Editing an antibody against death-associated inhibitor of apoptosis 2-like

An arginine on a loop, just past two isoleucines and a cysteine, is the landmark of this site on death-associated inhibitor of apoptosis 2-like, a protostome protein. The binder is an antibody Fv. All structures and effects on binding here are a computer model's educated guesses, not measurements.

Target sequence: MILLEKLASLEEENRALKDARSCKVCMRREAVITFLPCGHLATCQYCAPAFRRCIICRKRITAINRIVLA

Starting design: VH: QVQLQESGPGLVKPSQTLSLTCSFSGFSLSTSGEAVGWIRQPSGKGLEWLAHIWYDGSTNYNPSLKSRLTISKDTSKNQVSLKITSVTAADTAVYFCARLDYGQVGPLDWGQGTLVTVSS VL: DIQMTQSTSSLSASVGDRVTITCRASQDIEVFLSWYQQKPGKAVKLLIYYASYLRSGVPSRFSGSGSGTDYTLTISSLQQEDFATYFCLQTLDNSLTFGQGTKLEIK

In silico complex, binder last:
């Protein structure tokens, strides 16, 4: 019982961490694109090109910073 | 389960203040990025956004109606209220409350609506 | 102020038809457009956001496309439950503006 409860709690925490890092458009891939100058990490590399403004704050995107994945 | 329910007077006389309350569950306005807003629809007509209020208390109002609208929240009760002053027959409509969030894609979840009639 | 126009107020179609509903913005809204379905006695439903992304739980026969000022909602094979009124909404700025609606009726 205690081991199963511990496992369920760890799985819930891990899922929440993954959701926080997910692309806010497709919700399928990891967010790896930070919009500048506002600094919001919002989308995967495939969703970002559709937008000239940050989807979080609507500020115009002048540059992006991509987190490199292994 | 996100649920929203509107409550209002049904009938209001011209020149009076219309007061509406939205009671909701399944989310909280203590949560960053959440908002609740109001949309109305006169019979046989389109949808008109009125106002919304964010978790941090900041507000947005339809500019054409701003002088007559006041939106407020009670976060501990999961309620949002709208007041419309100096009502006329043009304010007769079905009034909806709805959840919005930081993604700003528009209303995500809607109440069923409540009819308010302005009549002598 | 951004105005949204749905030039067709009513559209007749049969079950199985491919249906396209259009929405035009008075200025470039940069894909910040959503589509809604309204049926009498039911809560309004969000179908599509950011012009082309399907909300979870919405049938895959619904799709959206467009950019700039011109946007479309397509139903690939119309079902009995799809007869409703459809609204577009621009979400580029804080003054959220709906189109007038397009009522989809049985032919």
């Amino acid at each position: 019982m205690i081991l199963l409860e511990k496992l369920a709690s760890l799985e819930e925490e891990n899922r929440a961490l993954k959701d926080a890092r997910s692309c806010k458009v497709c919700m399928r891939r990891e967010a790896v694109i930070t919009f500048l100058p506002c600094g919001h990490l919002a989308t995967c590399q495939y969703c970002a090109p559709a937008f000239r403004r940050c989807i979080i704050c609507r500020k115009r995107i002048t540059a992006i910073n991509r987190i490199v994945l292994a | 389960q996100v649920q929203l329910q509107e409550s209002g007077p049904g009938l209001v006389k011209p020149s009076q203040t219309l007061s509406l309350t939205c009671s909701f569950s399944g989310f909280s306005l203590s949560t960053s990025g959440e908002a609740v807003g109001w949309i109305r629809q006169p019979s046989g007509k389109g949808l008109e956004w009125l106002a919304h209020i964010w978790y941090d208390g900041s507000t947005n109002y339809n500019p054409s109606l701003k002088s007559r609208l006041t939106i407020s929240k009670d976060t501990s009760k999961n309620q949002v209220s709208l007041k419309i002053t100096s009502v006329t027959a043009a304010d007769t409509a079905v009034y909806f409350c709805a959840r919005l969030d930081y993604g700003q894609v528009g209303p995500l979840d809607w109440g069923q609506g409540t009819l308010v009639t302005v009549s002598s | 102020d951004i105005q949204m126009t749905q030039s067709t107020s009513s559209l007749s179609a049969s079950v199985g038809d491919r249906v396209t509903i259009t929405c035009r913005a008075s200025q470039d809204i940069e894909v910040f457009l959503s589509w809604y379905q309204q049926k009498p006695g039911k809560a309004v439903k969000l179908l599509i956001y950011y012009a082309s992304y399907l909300r979870s739980g919405v049938p895959s026969r619904f799709s959206g496309s467009g950019s700039g000022t011109d946007y479309t909602l397509t139903i690939s094979s119309l079902q009995q439950e799809d007869f409703a009124t459809y609204f577009c909404l621009q979400t580029l700025d804080n003054s959220l503006t709906f189109g007038q609606g397009t009522k989809l009726e049985i032919k």

Numbering runs sequentially along each chain, not by an antibody scheme. Binder residues are marked VH or VL, and unmarked residues belong to the target. Each candidate is compared with the baseline, the best design so far.

What follows from asparagine in place of VH Tyr102 and arginine in place of VL Tyr53?

Prediction: The candidate is a much poorer predicted binder, with no reliable placement on the target. The tyrosines, in CDR-H3 and CDR-L2, lie against Ile56 and Val25 respectively. Polar replacements may cover those greasy side chains badly.

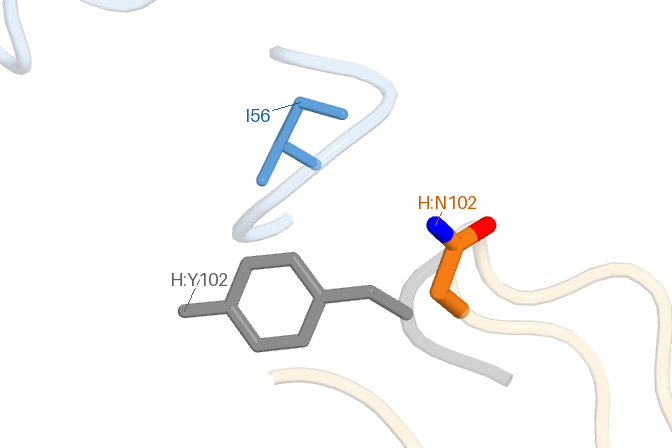
Asparagine in place of VH Tyr102 near Ile56, laid onto the earlier pose, with the old side chain gray, the new orange and the target blue. Here and below, any dashes link polar atoms that lie close in one sampled model; the description keeps to bonds found in a majority of the models.

What about tyrosine in place of VL Phe32, isoleucine in place of VL Tyr50 and tryptophan in place of VL Tyr53?

Prediction: This is a poorer predicted binder, and its position is uncertain. In the baseline, VL Phe32 in CDR-L1 meets Phe51, Arg53, Ile55 and Arg58, while VL Tyr50 in CDR-L2 spans Val25, Phe51 and Ile55. Reshaping three rings together may spoil that fit.

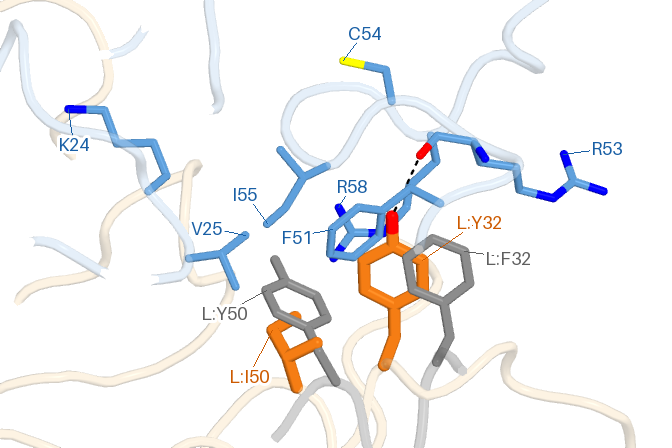
Tyrosine in place of VL Phe32 and isoleucine in place of VL Tyr50, near Val25, Phe51, Ile55 and Arg58.

How does the design fare with leucine in place of VL Phe32 and valine in place of VL Tyr50?

Prediction: It is a much poorer predicted binder, without a dependable pose. Both replacements are hydrophobic, but they probably lack the reach and flat faces with which the rings cover Phe51 and Ile55.

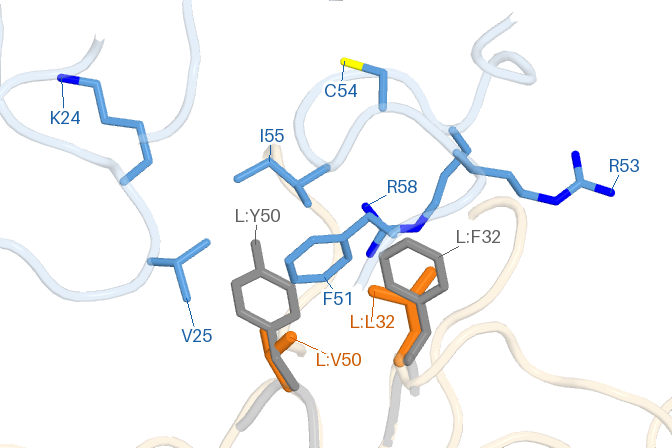
Leucine in place of VL Phe32 and valine in place of VL Tyr50, laid onto the earlier pose near Phe51 and Ile55.

What comes of phenylalanine in place of VH Tyr102, tyrosine in place of VL Asp28 and isoleucine in place of VL Tyr53?

Prediction: The result is a much poorer predicted binder that cannot be placed with confidence. VL Asp28 in CDR-L1 gives up the charge that pairs with Arg52, and the side chains facing Ile56 and Val25 change too. The cause cannot be singled out.

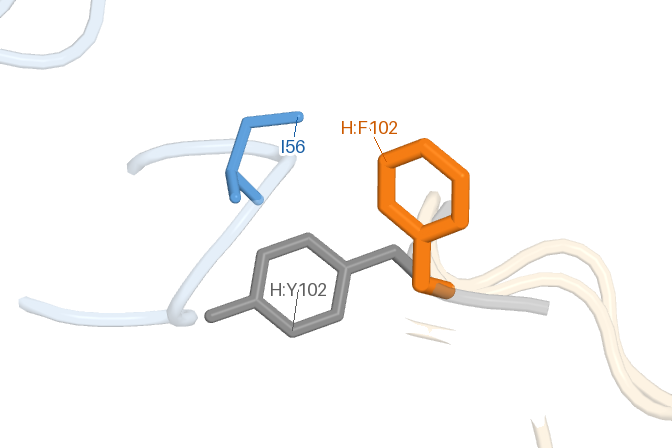
Phenylalanine in place of VH Tyr102, laid onto the earlier pose beside Ile56.

Suppose we put lysine in place of VH Tyr102 and tryptophan in place of VL Tyr50?

Prediction: Again we get a much poorer predicted binder with no trustworthy pose. Lysine brings charge to the position facing Ile56, and tryptophan may be too bulky where tyrosine meets Val25, Phe51 and Ile55.

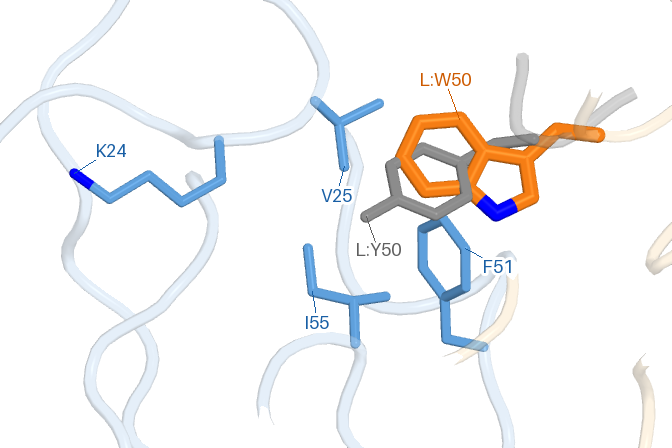
Tryptophan in place of VL Tyr50, with Lys24, Val25, Phe51 and Ile55.

What happens with leucine in place of VH Tyr102, glutamate in place of VL Asp28 and phenylalanine in place of VL Tyr53?

Prediction: This is a comparable predicted binder, so the starting design remains the baseline. The phenylalanine keeps Val25 and adds Cys47. However, leucine only grazes Ile56, the salt bridge to Arg52 disappears, and VH Gln104 loses its hydrogen bond to the Ile56 backbone. Gains and losses may cancel.

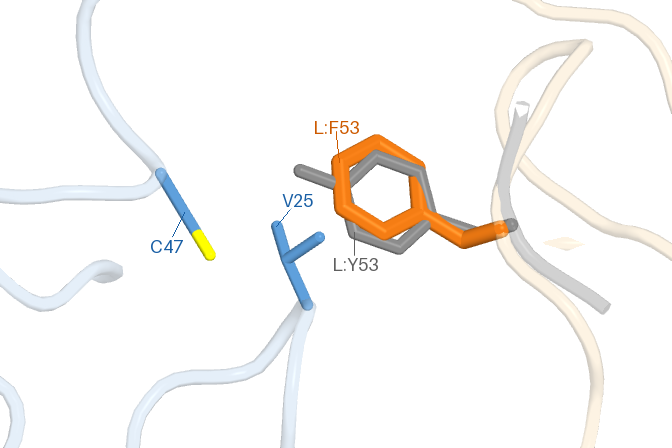
Phenylalanine in place of VL Tyr53, beside Val25 and Cys47.

What about asparagine in place of VH Gln104, glycine in place of VL Leu92 and aspartate in place of VL Asn94?

Prediction: The candidate is a better predicted binder, and all three edits enter the baseline. In CDR-H3, glutamine hydrogen-bonds to the Ile56 backbone and to Arg58; the shorter asparagine bonds to both and adds the Ile55 backbone. In CDR-L3, glycine bonds through its backbone to Arg53, which leucine only brushes, and aspartate turns an idle position into a salt bridge with Arg58.

Nearby, VL Asp93 gains a backbone hydrogen bond to Arg58 as VL Thr91 loses one. VH Tyr102 picks up Lys24, and VL Phe32 leaves Phe51. The richer polar network plausibly explains the gain, though the edits share the credit.

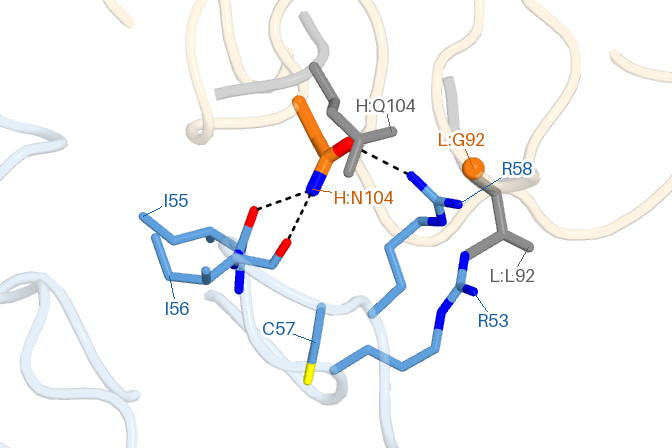
Asparagine in place of VH Gln104 and glycine in place of VL Leu92, with Arg53, Ile55, Ile56 and Arg58.

What follows from asparagine in place of VL Asp28, asparagine in place of VL Ile29 and alanine in place of VL Asp93?

Prediction: This makes a much poorer predicted binder. The salt bridge to Arg52 goes, as does the faint touch of VL Ile29 on Arg53. Alanine rests against Arg58 without the earlier backbone bond. Removing two negative charges probably suits this arginine-rich surface badly, and the isoleucine may also support its own loop.

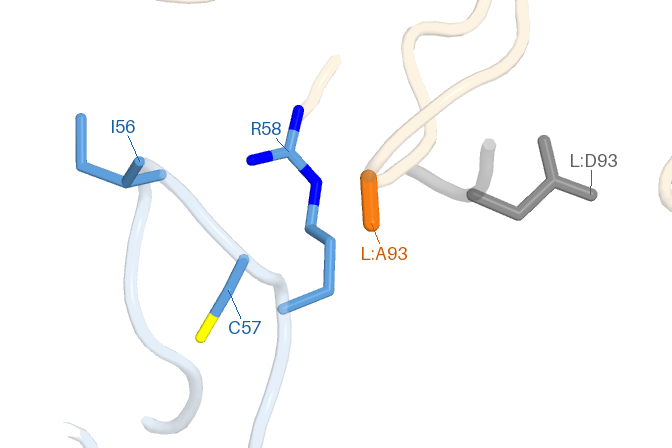
Alanine in place of VL Asp93 near Ile56, Cys57 and Arg58, with the old binder laid onto the new pose.

How about valine in place of VH Tyr102 and phenylalanine in place of VL Tyr53?

Prediction: The pair gives a better predicted binder and becomes the baseline. Valine keeps Ile56 but lets go of Lys24. Phenylalanine holds Val25 and adds Ala50, a nonpolar spot that may favor a ring without a hydroxyl.

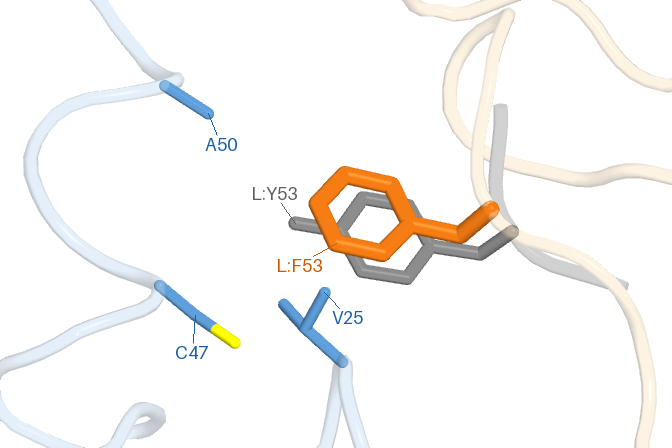
Phenylalanine in place of VL Tyr53, with Val25, Cys47 and Ala50.

What comes of aspartate in place of VH Gly103, serine in place of VL Asp28 and tryptophan in place of VL Tyr49?

Prediction: It is a much poorer predicted binder, with no settled pose. VL Asp28 has no lasting contact in this baseline, so suspicion falls on the other edits. Aspartate may crowd Ile55, which the glycine skims. Tryptophan may disturb a framework position where tyrosine both leans on Val25 and hydrogen-bonds to its backbone.

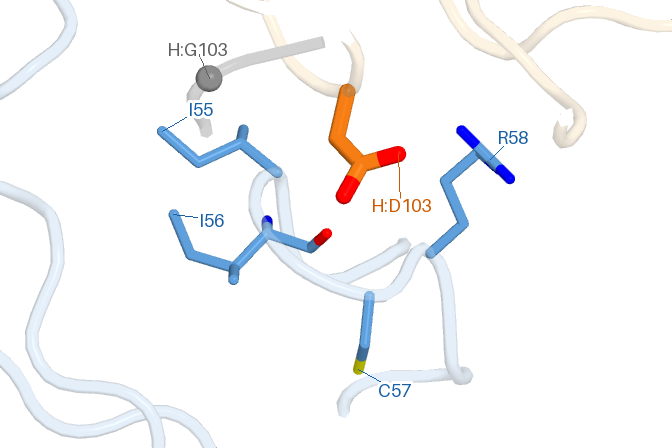
Aspartate in place of VH Gly103, laid onto the earlier pose near Ile55, Ile56 and Arg58.

Suppose we put glutamine in place of VL Tyr49, glutamine in place of VL Thr91 and tyrosine in place of VL Asp93?

Prediction: A much poorer predicted binder results, its placement unresolved. The ring on Val25 is gone. VL Thr91 and VL Asp93 both bond to Arg58 through their backbones in this baseline, and larger side chains could push that loop out of position.

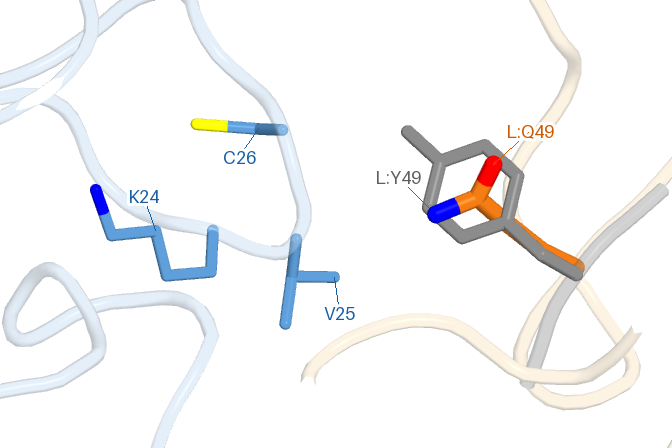
Glutamine in place of VL Tyr49, near Lys24, Val25 and Cys26.

What happens with leucine in place of VH Phe27 and tyrosine in place of VH Val102?

Prediction: This is about as good a predicted binder, and the baseline stands. Leucine loses a marginal CDR-H1 contact with Glu12. Tyrosine keeps Ile56 and regains Lys24, which also forms a salt bridge with VH Asp101. The extra contacts bring no net gain, hinting that VH position 102 accepts either residue.

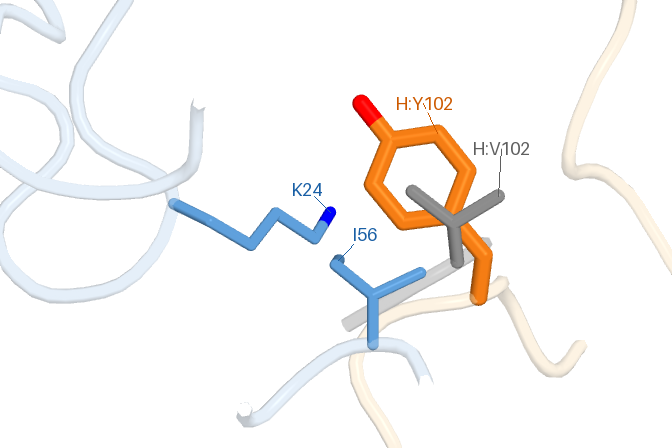
Tyrosine in place of VH Val102, beside Lys24 and Ile56.

What about leucine in place of VL Tyr50 and arginine in place of VL Thr91?

Prediction: The candidate is a much poorer predicted binder and finds no convincing pose. It loses the ring spanning Val25, Phe51 and Ile55, and adds a long, positive side chain at a position that bonds to Arg58. Either could be responsible.

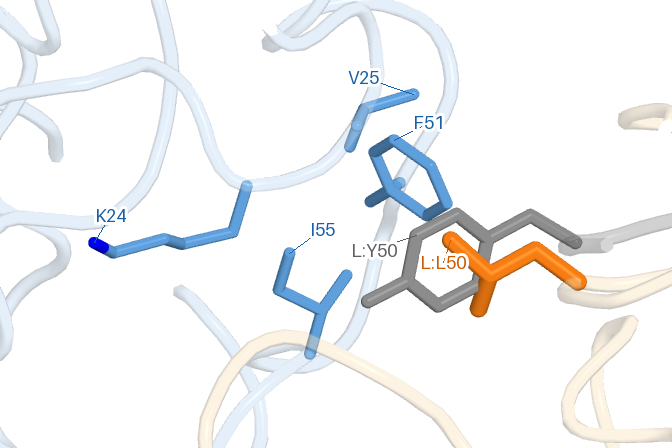
Leucine in place of VL Tyr50, with Lys24, Val25, Phe51 and Ile55.

How does the design fare with glutamine in place of VH Glu34 and arginine in place of VH Asp101?

Prediction: It is a better predicted binder, and both edits carry forward. Neither old residue has a steady target contact, nor does the glutamine in CDR-H1. The arginine in CDR-H3 is long enough to hydrogen-bond to the Lys24 backbone and lie against Met27. VH Val102 also gains Lys24, while VL Phe32 loses Arg53. Arginine is the likelier contributor, though it is not tested alone.

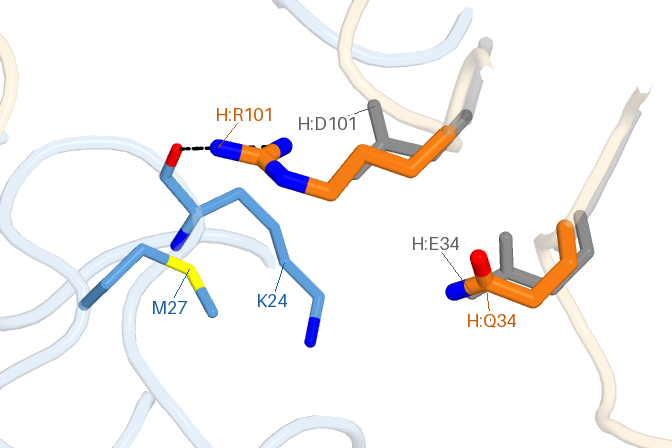
Arginine in place of VH Asp101 and glutamine in place of VH Glu34, with Lys24 and Met27.

What follows from arginine in place of VH Ser32, arginine in place of VH Trp54 and tyrosine in place of VH Val102?

Prediction: This gives a poorer predicted binder. The first two positions, in CDR-H1 and CDR-H2, make no steady contact before or after. Tyrosine keeps Ile56 but misses Lys24, and VL Phe32 regains Arg53. These small shifts do not clearly explain the decline.

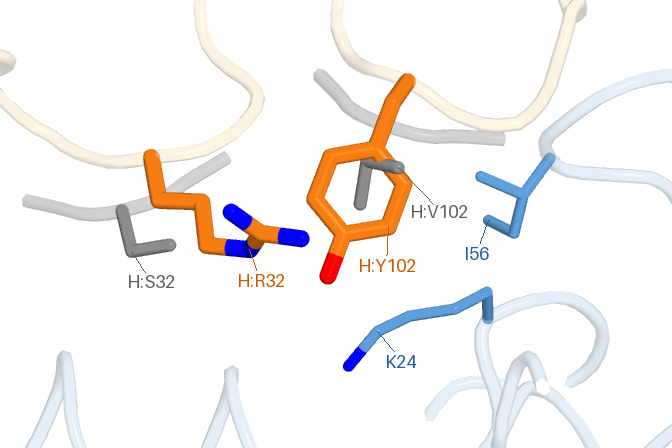
Tyrosine in place of VH Val102 and arginine in place of VH Ser32, with Lys24 and Ile56.

What comes of arginine in place of VH Asn104 and tyrosine in place of VL Phe53?

Prediction: The outcome is a much poorer predicted binder. Arginine keeps the hydrogen bond to the Ile56 backbone but only presses against Ile55 and Arg58, where asparagine bonds to both. Its charge sits close to that of Arg58, so repulsion is a likely cost. The tyrosine loses Ala50, and VL Phe32 loses Arg58.

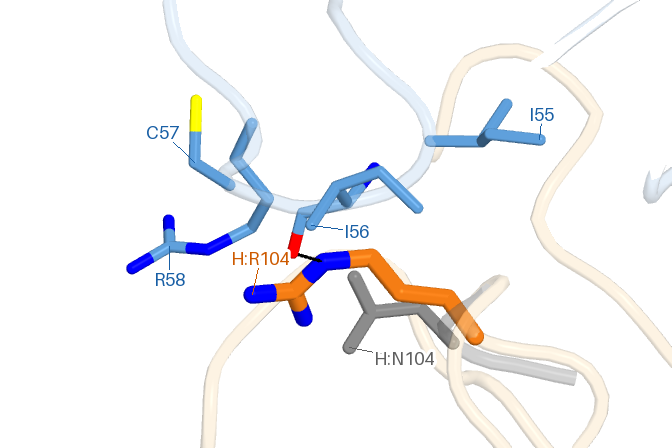
Arginine in place of VH Asn104, beside Ile55, Ile56, Cys57 and Arg58.

What happens with tryptophan in place of VH Gly26, serine in place of VH Gly103 and histidine in place of VL Tyr49?

Prediction: This is a poorer predicted binder. The CDR-H1 position trades a brush with Glu12 for a backbone hydrogen bond to Arg15. Serine meets Lys24, whereas glycine skims Ile55 and Ile56. Histidine preserves both Val25 interactions, VL Phe53 adds Cys47, and VH Val102 loses Lys24. The contacts give no clear reason, though replacing two glycines may strain the chain.

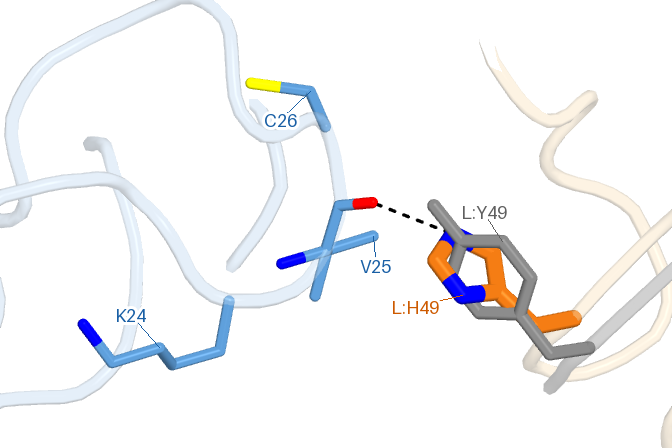
Histidine in place of VL Tyr49, near Lys24, Val25 and Cys26.

The best design overall carries VH Gln34, VH Arg101, VH Val102, VH Asn104, VL Phe53, VL Gly92 and VL Asp94. It is a much better predicted binder than the start, with moderate confidence in its modelled interface.

Final design: VH: QVQLQESGPGLVKPSQTLSLTCSFSGFSLSTSGQAVGWIRQPSGKGLEWLAHIWYDGSTNYNPSLKSRLTISKDTSKNQVSLKITSVTAADTAVYFCARLRVGNVGPLDWGQGTLVTVSS VL: DIQMTQSTSSLSASVGDRVTITCRASQDIEVFLSWYQQKPGKAVKLLIYYASFLRSGVPSRFSGSGSGTDYTLTISSLQQEDFATYFCLQTGDDSLTFGQGTKLEIK

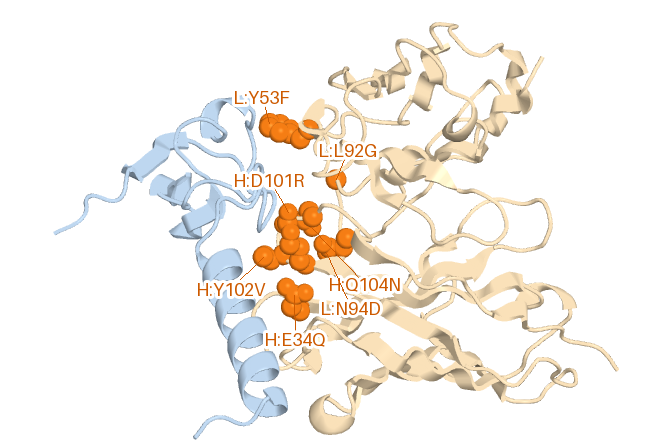
The final complex, with the target pale blue, the binder pale orange and side chains that differ from the start as orange spheres.

The predictions favor a polar cradle for Arg58: a negative side chain at VL position 94, backbone hydrogen bonds from VL positions 91 to 93, and a short amide at VH position 104 that also bonds to the Ile55 and Ile56 backbone. Beside it, VL Glu30 pairs with Arg53.

Over Val25, Ala50, Phe51 and Ile55 they favor aromatic cover from VL Phe32, VL Tyr49, VL Tyr50 and VL Phe53, helped by VL Val31. Valine at VH position 102 suffices against Ile56, and arginine at VH position 101 reaches the Lys24 backbone and Met27.

They disfavor positive charge next to Arg58, loss of negative charge along the arginine-rich loop, and replacement of VL Phe32, VL Tyr49, VL Tyr50, VL Thr91 or VH Gly103. Because every candidate combines edits, these are patterns across candidates rather than isolated effects.